Biochemist: The target is cytidine deaminase from an unclassified Spiroplasma: MEKDYLKILKELSNNSYSPYSKFQVAAIVQIKDDIIIKGVNVENIAYGETICAERVALMQAYTQGFTKKDLIAIHLYTKIGITPCGSCRQVMSELLTANCQVYIYNETEIVGVYKNEQLLPNRFKSIN

The starting antibody Fv, numbered sequentially along each chain, is: VH: QVQLVQSGAEVKKPGASVKVSCKASGYTFTDDLINWVRQATGQGLEWMGWMDPLIPAAGYAQKFQGRVTMTRNTSISTAYMELSSLRSEDTAVYYCARLILGEGGEIPNGMDVWGQGTTVTVSS VL: QSVLTQPPSVSAAPGQKVTISCSGSSSSLGKAYFYWYQQLPGTAPKLLIYSNDKRPSGIPDRFSGSKSGTSATLGITGLQTGDEADYYCGTQDDSRKLRYVFGGGTKLTVL

The two are predicted to dock like this:
């Protein structure tokens, strides 16, 4: 059965805590058994404490006992269809496989499809 | 070797539908996108849409929205394009092409492997 | 919706150099990447240049691509009679990167 990820993401984004940027983000981590795990961004006035939607969904996935091999895709929604920020890409490079697919949505459609490795060159791969 | 092999030529009457198949081999079918492109006789290439076999999903050029459906069957690594309410101007060669998701950031590698084409003729 | 304009035809003698232009209609193409496809008579298109200036494996270095602003150029040196084909540029929408558009095509004749 085909899920309507955009419909789910749009509704989910209303739960975002984004009073400072007013920028709602929703994420879905997709498991190979057609299970999904949801996240929204949760901002903090102390910038470094803000948690992106992707991280929220990934932390829940690992807490539920899934590992990177179980995570076949991540779906990311913003109103204008932007790609993840650098710090979120770093988290994704750690917690998702290189071949995991990343779907970028705006409010009407999928606007980008990437492999996880395309979004982050291996900037921290070789730390002694 | 990576290959896309398409179904044979079709002759249709106006108002009918056609479904063209595109069988993939030599790579993991769900790893990359399939695009569909057509070419009327003596004309240029016309992009019709993309299909992602993994989740699945598809997106269509505005001109074809409402008349085209792009699907797949992953168990046989085959993509399909169905065009309905056919008209004489739909007479064309229809191609499937793999859009490989590229390396080095957000830049795709383009449509690197093409099917041989399927001629669809719409005549009364 | 972006429009890509190519000359309908170009010609040159064997051994010469030719360039084929591809002019974009929208300023948003300033950040877009351009692709080139070769279509020999009676065959499917073949990817020749991707991401403005990169060649897939197996494409000789006498084929080159470049971009300036919203326009792209395909260069072919050392022309051979086997280069006689139709050449198409293509690009993706800047904000909807899955959406694609082709130029009208250029017929290269090698005299």
């Amino acid at each position: 059965m085909e899920k309507d990820y955009l419909k789910i993401l749009k509704e989910l984004s209303n739960n975002s805590y984004s009073p400072y940027s007013k920028f709602q983000v929703a994420a879905i981590v997709q498991i190979k058994d057609d299970i999904i795990i949801k996240g929204v961004n949760v901002e903090n006035i102390a910038y470094g404490e803000t948690i992106c939607a992707e991280r929220v969904a990934l932390m829940q996935a690992y807490t539920q006992g899934f590992t990177k091999k179980d995570l076949i895709a991540i779906h990311l929604y913003t109103k204008i269809g932007i790609t993840p920020c650098g710090s979120c890409r770093q988290v994704m490079s750690e917690l998702l496989t290189a071949n995991c697919q990343v779907y970028i949505y705006n409010e009407t459609e999928i606007v980008g499809v990437y492999k996880n490795e395309q979004l982050l060159p291996n900037r921290f791969k070789s730390i002694n | 070797q990576v290959q896309l092999v398409q179904s044979g030529a079709e002759v249709k009457k106006p108002g009918a539908s056609v479904k063209v198949s595109c069988k993939a081999s030599g790579y993991t079918f769900t790893d990359d996108l399939i695009n569909w492109v057509r070419q009327a006789t003596g004309q240029g290439l016309e992009w019709m849409g993309w299909m992602d076999p993994l989740i699945p999903a598809a997106g269509y050029a505005q001109k074809f929205q409402g008349r085209v459906t792009m699907t797949r069957n992953t168990s046989i690594s085959t993509a399909y394009m169905e065009l309905s309410s056919l008209r004489s101007e739909d007479t064309a060669v229809y191609y499937c092409a793999r859009l490989i998701l590229g390396e080095g950031g957000e830049i795709p590698n383009g449509m690197d492997v093409w099917g041989q084409g399927t001629t669809v003729t719409v005549s009364s | 919706q972006s429009v890509l304009t190519q000359p309908p035809s170009v010609s040159a003698a064997p051994g010469q150099k030719v360039t084929i232009s591809c002019s974009g209609s929208s300023s948003s193409l300033g950040k877009a990447y351009f692709y080139w496809y070769q279509q020999l008579p009676g065959t499917a298109p073949k990817l020749l240049i991707y991401s403005n200036d990169k060649r897939p494996s197996g494409i000789p270095d006498r084929f080159s691509g470049s971009k300036s602003g919203t326009s792209a150029t395909l260069g072919i040196t050392g022309l051979q009679t086997g280069d006689e084909a139709d050449y198409y540029c293509g690009t993706q929408d800047d904000s909807r990167k899955l959406r694609y558009v082709f130029g009208g095509g250029t017929k290269l004749t090698v005299l």

Structural biologist: All structures and outcomes here are computed predictions, untested by experiment.

Biochemist: The first candidate is heavy-chain L54N/I55R/G105L. Leu54 rests against target Gln101, Ile55 against target His75 and Tyr103, and Gly105 has no stable contact. Is affinity enhanced over the start?

Structural biologist: No, predicted affinity is greatly diminished. No reliable pose emerges, so new contacts are unknown. Making two hydrophobic contact residues polar may spoil their packing.

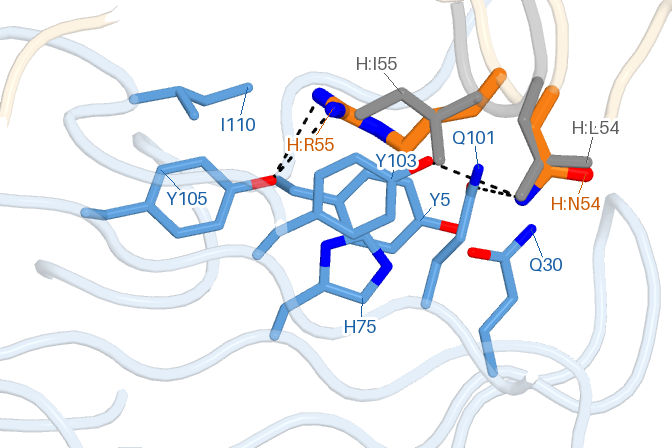
Heavy-chain I55R/L54N near target His75, Gln101 and Tyr103, with old side chains gray, new ones orange and target residues blue. Dashes in these pictures mark polar contacts in a single prediction; the description keeps to bonds found in a majority of the models.

Biochemist: How does heavy-chain G105S/E106Y with light-chain K97I rank against the start? Gly105 has no partner, Glu106 grazes target Gln118, and Lys97 shares a backbone hydrogen bond with target Val111.

Structural biologist: Far below it in predicted binding, with no dependable placement. Isoleucine retains the backbone groups for that bond, so the contacts offer no clear explanation.

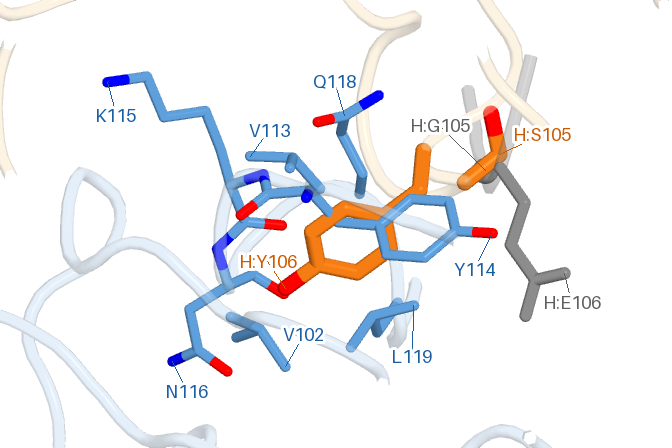
Heavy-chain E106Y/G105S, overlaid on the earlier pose near target Tyr114, Lys115 and Gln118.

Biochemist: I'm deciding whether to order heavy-chain G102H/E106M with light-chain K97Y. Gly102 and Glu106 brush target Gln118, and Lys97 has that backbone bond. Better or worse?

Structural biologist: Much worse; modelled binding drops and the pose is uncertain. Like the previous candidate, it replaces a loop glycine and two charged residues, perhaps altering loop shape.

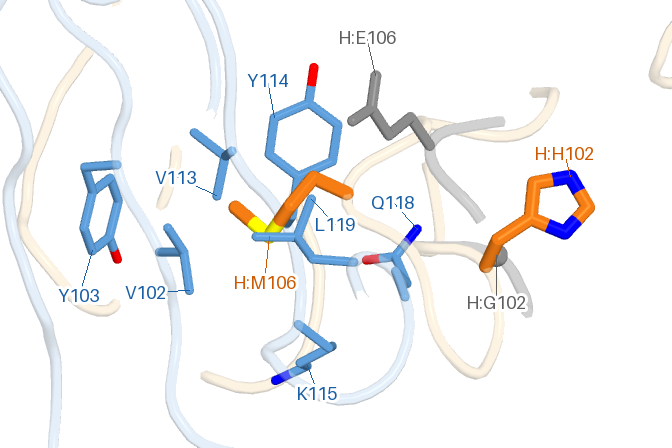
Heavy-chain E106M/G102H, overlaid on the earlier pose near target Tyr114, Lys115 and Gln118.

Biochemist: Is heavy-chain N109Y with light-chain A32Y/Q92R bad news for binding? None of the original residues steadily touches the target.

Structural biologist: No, good news: predicted binding rises, making this the current lead. Heavy-chain Tyr109 and light-chain Arg92 hydrogen-bond to the backbones of target Val113 and Val111, respectively, while light-chain Tyr32 finds no partner. Elsewhere in the light chain, Arg96 gains a backbone bond to target Asn106, Lys97 loses its bond, and Leu98 leaves target Val113. The longer side chains probably help by reaching exposed target backbone.

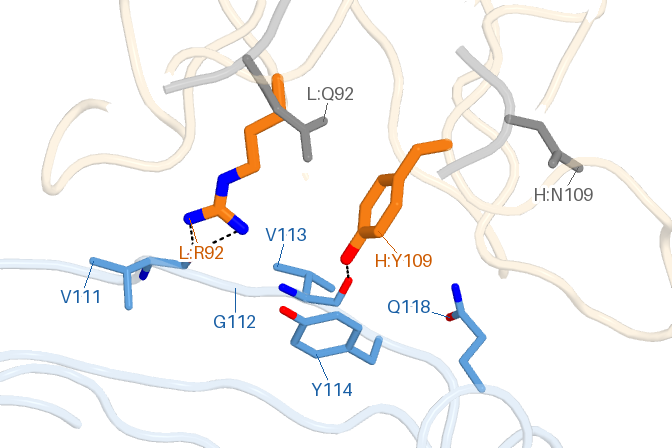
Heavy-chain N109Y and light-chain Q92R beside target Val111, Gly112 and Val113.

Biochemist: Following heavy-chain I55L/L101I and light-chain R96H/R99Y, how does binding compare? Ile55 contacts target His75 and Tyr103, and Leu101 target Val113 and Lys115. Arg96 bonds to target Asn106, and Arg99 forms a salt bridge with target Glu109.

Structural biologist: It is predicted to bind far worse than the current lead, without a trustworthy pose. Tyrosine cannot keep the salt bridge, and altered branching may disturb the packing, but these effects can't be separated.

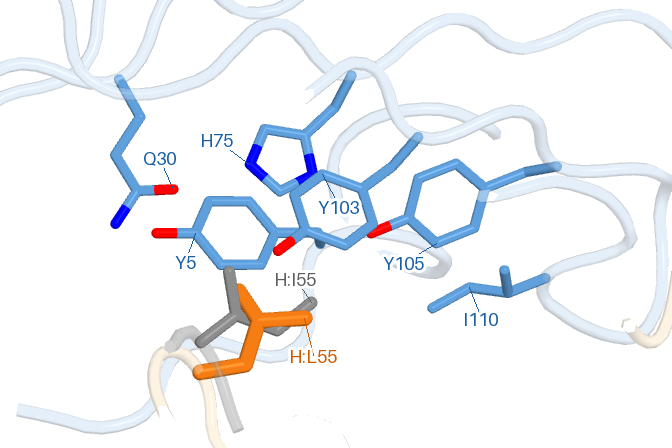
Heavy-chain I55L, overlaid on the earlier pose near target Tyr5, His75 and Tyr103.

Biochemist: Judge heavy-chain D52V/I55F with light-chain R92F. Asp52 touches and hydrogen-bonds to target Tyr103, Ile55 sits against that ring and target His75, and Arg92 bonds to target Val111. Does binding drop?

Structural biologist: Yes, it drops sharply in the prediction, and no convincing complex forms. Phenylalanine cannot supply arginine's side-chain hydrogen bond, and it may be too bulky at heavy-chain position 55.

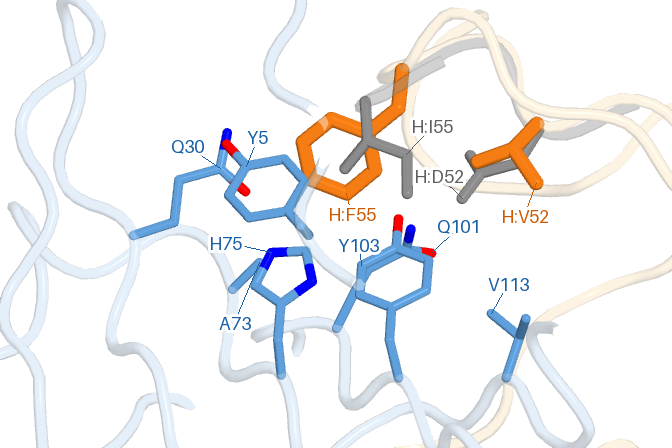
Heavy-chain I55F/D52V, overlaid on the earlier pose near target His75, Gln101 and Tyr103.

Biochemist: Does heavy-chain D52A/I107F enhance affinity? Asp52 has that bond and packing with target Tyr103, while Ile107 makes no lasting contact.

Structural biologist: Yes, computed affinity is enhanced, and this becomes the current lead. Ala52 still meets target Tyr103, and Phe107 skims target Tyr114. Heavy-chain Thr30 and Asp31 gain backbone bonds to target Gln101. Target Lys115 loses its backbone bond with heavy-chain Asp31 but gains a salt bridge with heavy-chain Asp32. Alanine may spare the cost of burying a charge against a ring, though neither replacement is tested alone.

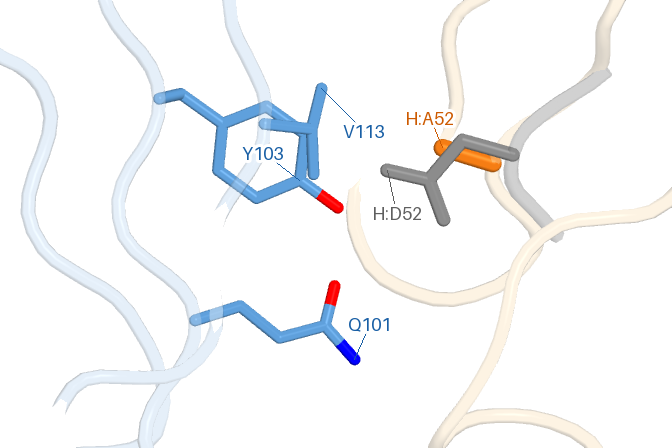
Heavy-chain D52A beside target Gln101, Tyr103 and Val113.

Biochemist: Where does heavy-chain P56A/E103D with light-chain S95P/R96G rank? Pro56 leans on target Glu2, Glu103 has no steady partner, Ser95 grazes target Val111, and Arg96 has its backbone bond to target Asn106.

Structural biologist: Above the current lead in predicted binding, so it takes over. Ala56 and Gly96 preserve their contacts, Asp103 brushes target Gln118, and Pro95 has no stable contact. Heavy-chain Ile55 now reaches target Tyr5, and heavy-chain Glu106 settles against target Tyr114. Changing prolines and glycine plausibly reshapes the loops so that neighbours fit better.

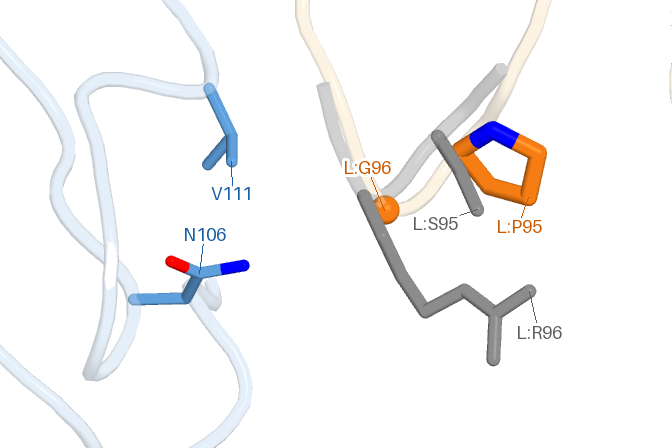
Light-chain R96G/S95P beside target Asn106 and Val111.

Biochemist: Would heavy-chain D31R/G105R with light-chain R99E be a better or worse one to order? Asp31 bonds to target Asn99 and Gln101, Gly105 skims target Tyr114, and Arg99 pairs with target Glu109.

Structural biologist: Worse; expected binding drops. Arg31 keeps only the backbone bond to target Gln101 and sits near positive target Lys115. Arg105 and Glu99 lack partners. Heavy-chain Gly104 gains a backbone bond to target Glu117, but heavy-chain Glu106 loses its packing. Both charge reversals probably oppose the local target charges.

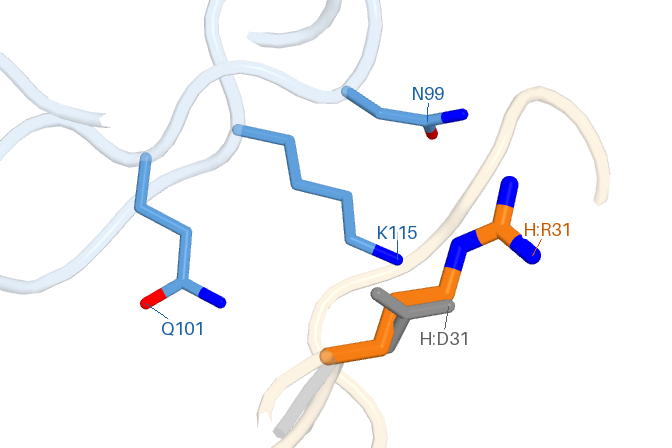
Heavy-chain D31R beside target Asn99, Gln101 and Lys115.

Biochemist: Frankly, is heavy-chain L54F with light-chain G96D bad news? Leu54 touches target Gln101, and Gly96 has the backbone bond to target Asn106.

Structural biologist: Yes, predicted binding suffers badly. Both contacts survive, and Phe54 adds target Ile72 and Ala73. However, heavy-chain Ala52 loses target Tyr103, and heavy-chain Ile55 loses target Tyr5. The ring may displace its neighbours, or aspartate may strain the light-chain loop.

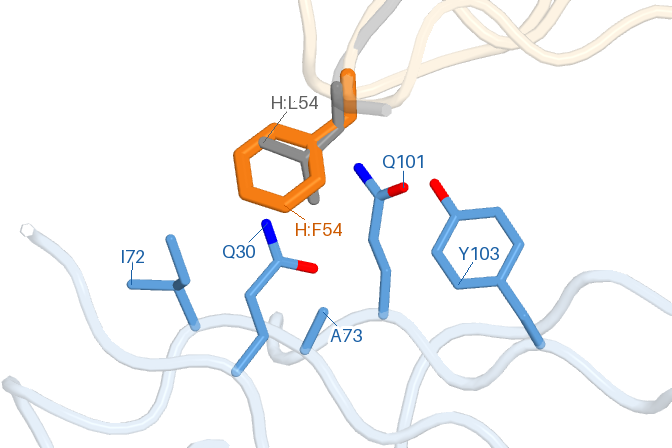
Heavy-chain L54F beside target Ile72, Ala73 and Gln101.

Biochemist: After heavy-chain D32S/L101W/G104S with light-chain R99K, how does binding compare? Asp32 pairs with target Lys115, Leu101 lies against target Val113 and Lys115, Gly104 grazes target Gln118, and Arg99 pairs with target Glu109.

Structural biologist: It is predicted to bind comparably, so the current lead stays. Trp101 adds target Gln101, Tyr114 and Gln118, Ser104 meets target Pro121, and Ser32 brushes target Gln101. Both salt bridges disappear, along with light-chain Arg92's bond. Broader packing may offset the lost polar contacts.

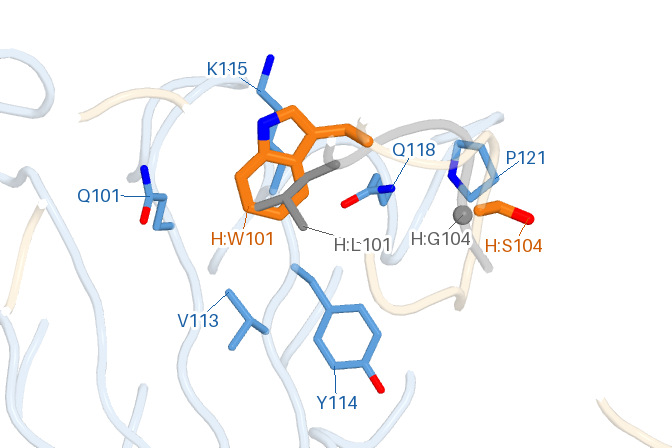
Heavy-chain L101W/G104S near target Val113, Tyr114, Lys115 and Pro121.

Biochemist: Assess heavy-chain I55W/A56N. Ile55 nestles among target Tyr5, His75 and Tyr103, and Ala56 touches target Glu2. Does binding fall?

Structural biologist: Yes, modelled binding falls steeply. Trp55 keeps those partners, adds target Lys3 and Ile110, and hydrogen-bonds to target Tyr103. But Asn56 loses contact, heavy-chain Arg72 loses its salt bridge to target Glu2, and light-chain Arg92 loses its bond. Accommodating tryptophan may shift the whole antibody.

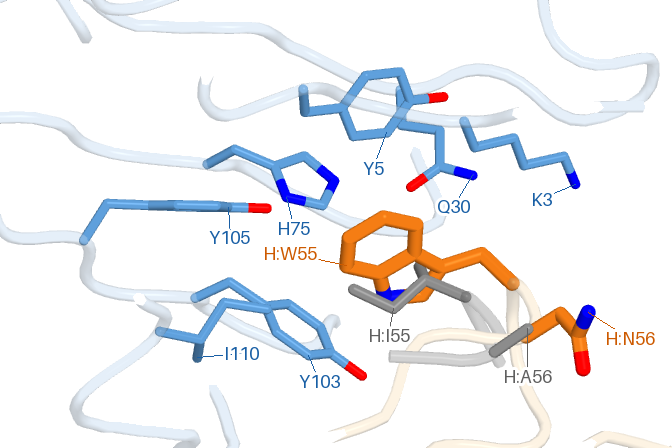
Heavy-chain I55W/A56N near target Tyr5, His75, Tyr103 and Ile110.

Biochemist: Heavy-chain L99Q with light-chain S28N/L29I replaces residues without stable target contacts. Is affinity enhanced?

Structural biologist: No, predicted affinity is diminished. The new residues also lack partners. Heavy-chain Trp50 gains target Val113, but heavy-chain Glu106's packing and light-chain Arg92's bond vanish. That suggests an indirect effect on how the loops are supported.

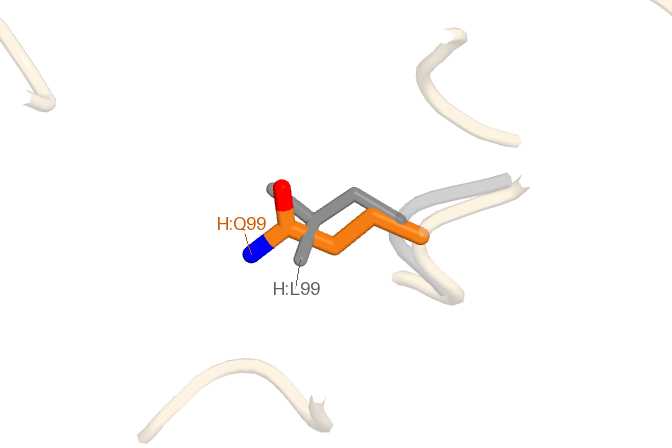
Heavy-chain L99Q, with no target residue near enough to show.

Biochemist: How would you rank heavy-chain A56H/G105F with light-chain R92I? Ala56 touches target Glu2, Gly105 skims target Tyr114, and Arg92 bonds to target Val111.

Structural biologist: Below the current lead in computed binding. His56 retains target Glu2, Phe105 reaches target Arg89, and light-chain Lys97 gains a salt bridge to target Glu109. Ile92 makes no steady contact, and the missing hydrogen bond may contribute to the decline.

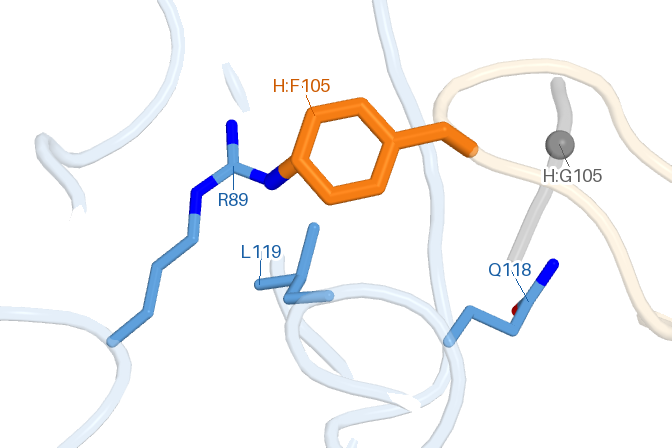
Heavy-chain G105F near target Arg89, Gln118 and Leu119.

Biochemist: Suppose I order heavy-chain I100P with light-chain F34V, where neither original residue steadily contacts the target. Better or worse?

Structural biologist: Neither; predicted binding is about the same, and the current lead stays. The new residues don't engage the target either. Heavy-chain Asp32 loses its salt bridge to target Lys115, suggesting that pairing is dispensable.

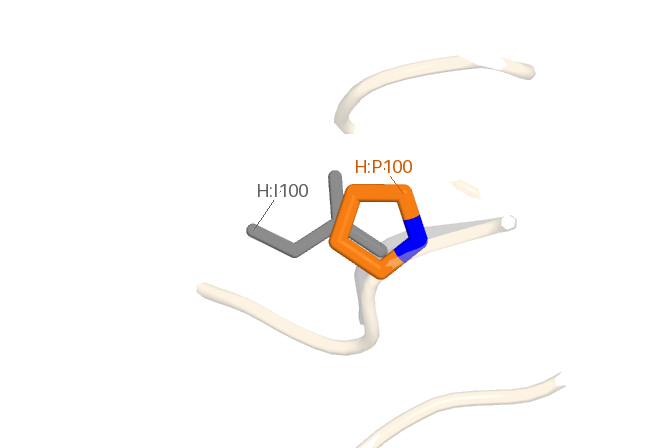
Heavy-chain I100P, with no target residue within drawing range.

Biochemist: Which design comes out best overall?

Structural biologist: The one carrying heavy-chain D52A/P56A/E103D/I107F/N109Y and light-chain A32Y/Q92R/S95P/R96G, predicted to bind far better than the start, with a confident pose: VH: QVQLVQSGAEVKKPGASVKVSCKASGYTFTDDLINWVRQATGQGLEWMGWMAPLIAAAGYAQKFQGRVTMTRNTSISTAYMELSSLRSEDTAVYYCARLILGDGGEFPYGMDVWGQGTTVTVSS VL: QSVLTQPPSVSAAPGQKVTISCSGSSSSLGKYYFYWYQQLPGTAPKLLIYSNDKRPSGIPDRFSGSKSGTSATLGITGLQTGDEADYYCGTRDDPGKLRYVFGGGTKLTVL

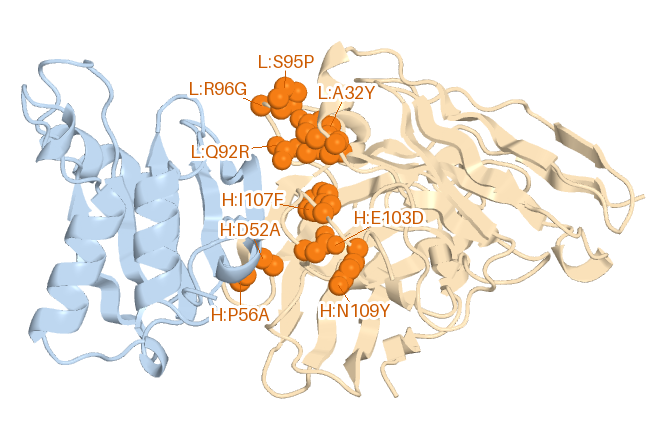
The final complex, with the target pale blue, the binder pale orange and side chains that differ from the start as orange spheres.

Biochemist: What does this target want from a binder?

Structural biologist: The predictions favor modestly sized nonpolar side chains on the heavy chain: Ala52 against target Tyr103, Leu54 against target Gln101, and Ile55 among target Tyr5, His75 and Tyr103. Heavy-chain Leu33, Trp50 and Leu101, with light-chain Leu98, cover the target strand from Ile110 to Lys115.

Around that packing, they favor matched polar partners: light-chain Arg92 donating a hydrogen bond to the backbone of target Val111, light-chain Arg99 facing target Glu109, heavy-chain Arg72 facing target Glu2, and heavy-chain Asp31 and Glu106 bonding to target Asn99 and Tyr114, respectively.

They disfavor aromatic or polar replacements at heavy-chain 54 and 55, charge reversals at heavy-chain 31 and light-chain 99, and nonpolar residues at light-chain 92. Because the replacements come in groups, each preference is an inference. Extra contacts from a larger side chain bring no predicted gain here when existing ones are lost elsewhere.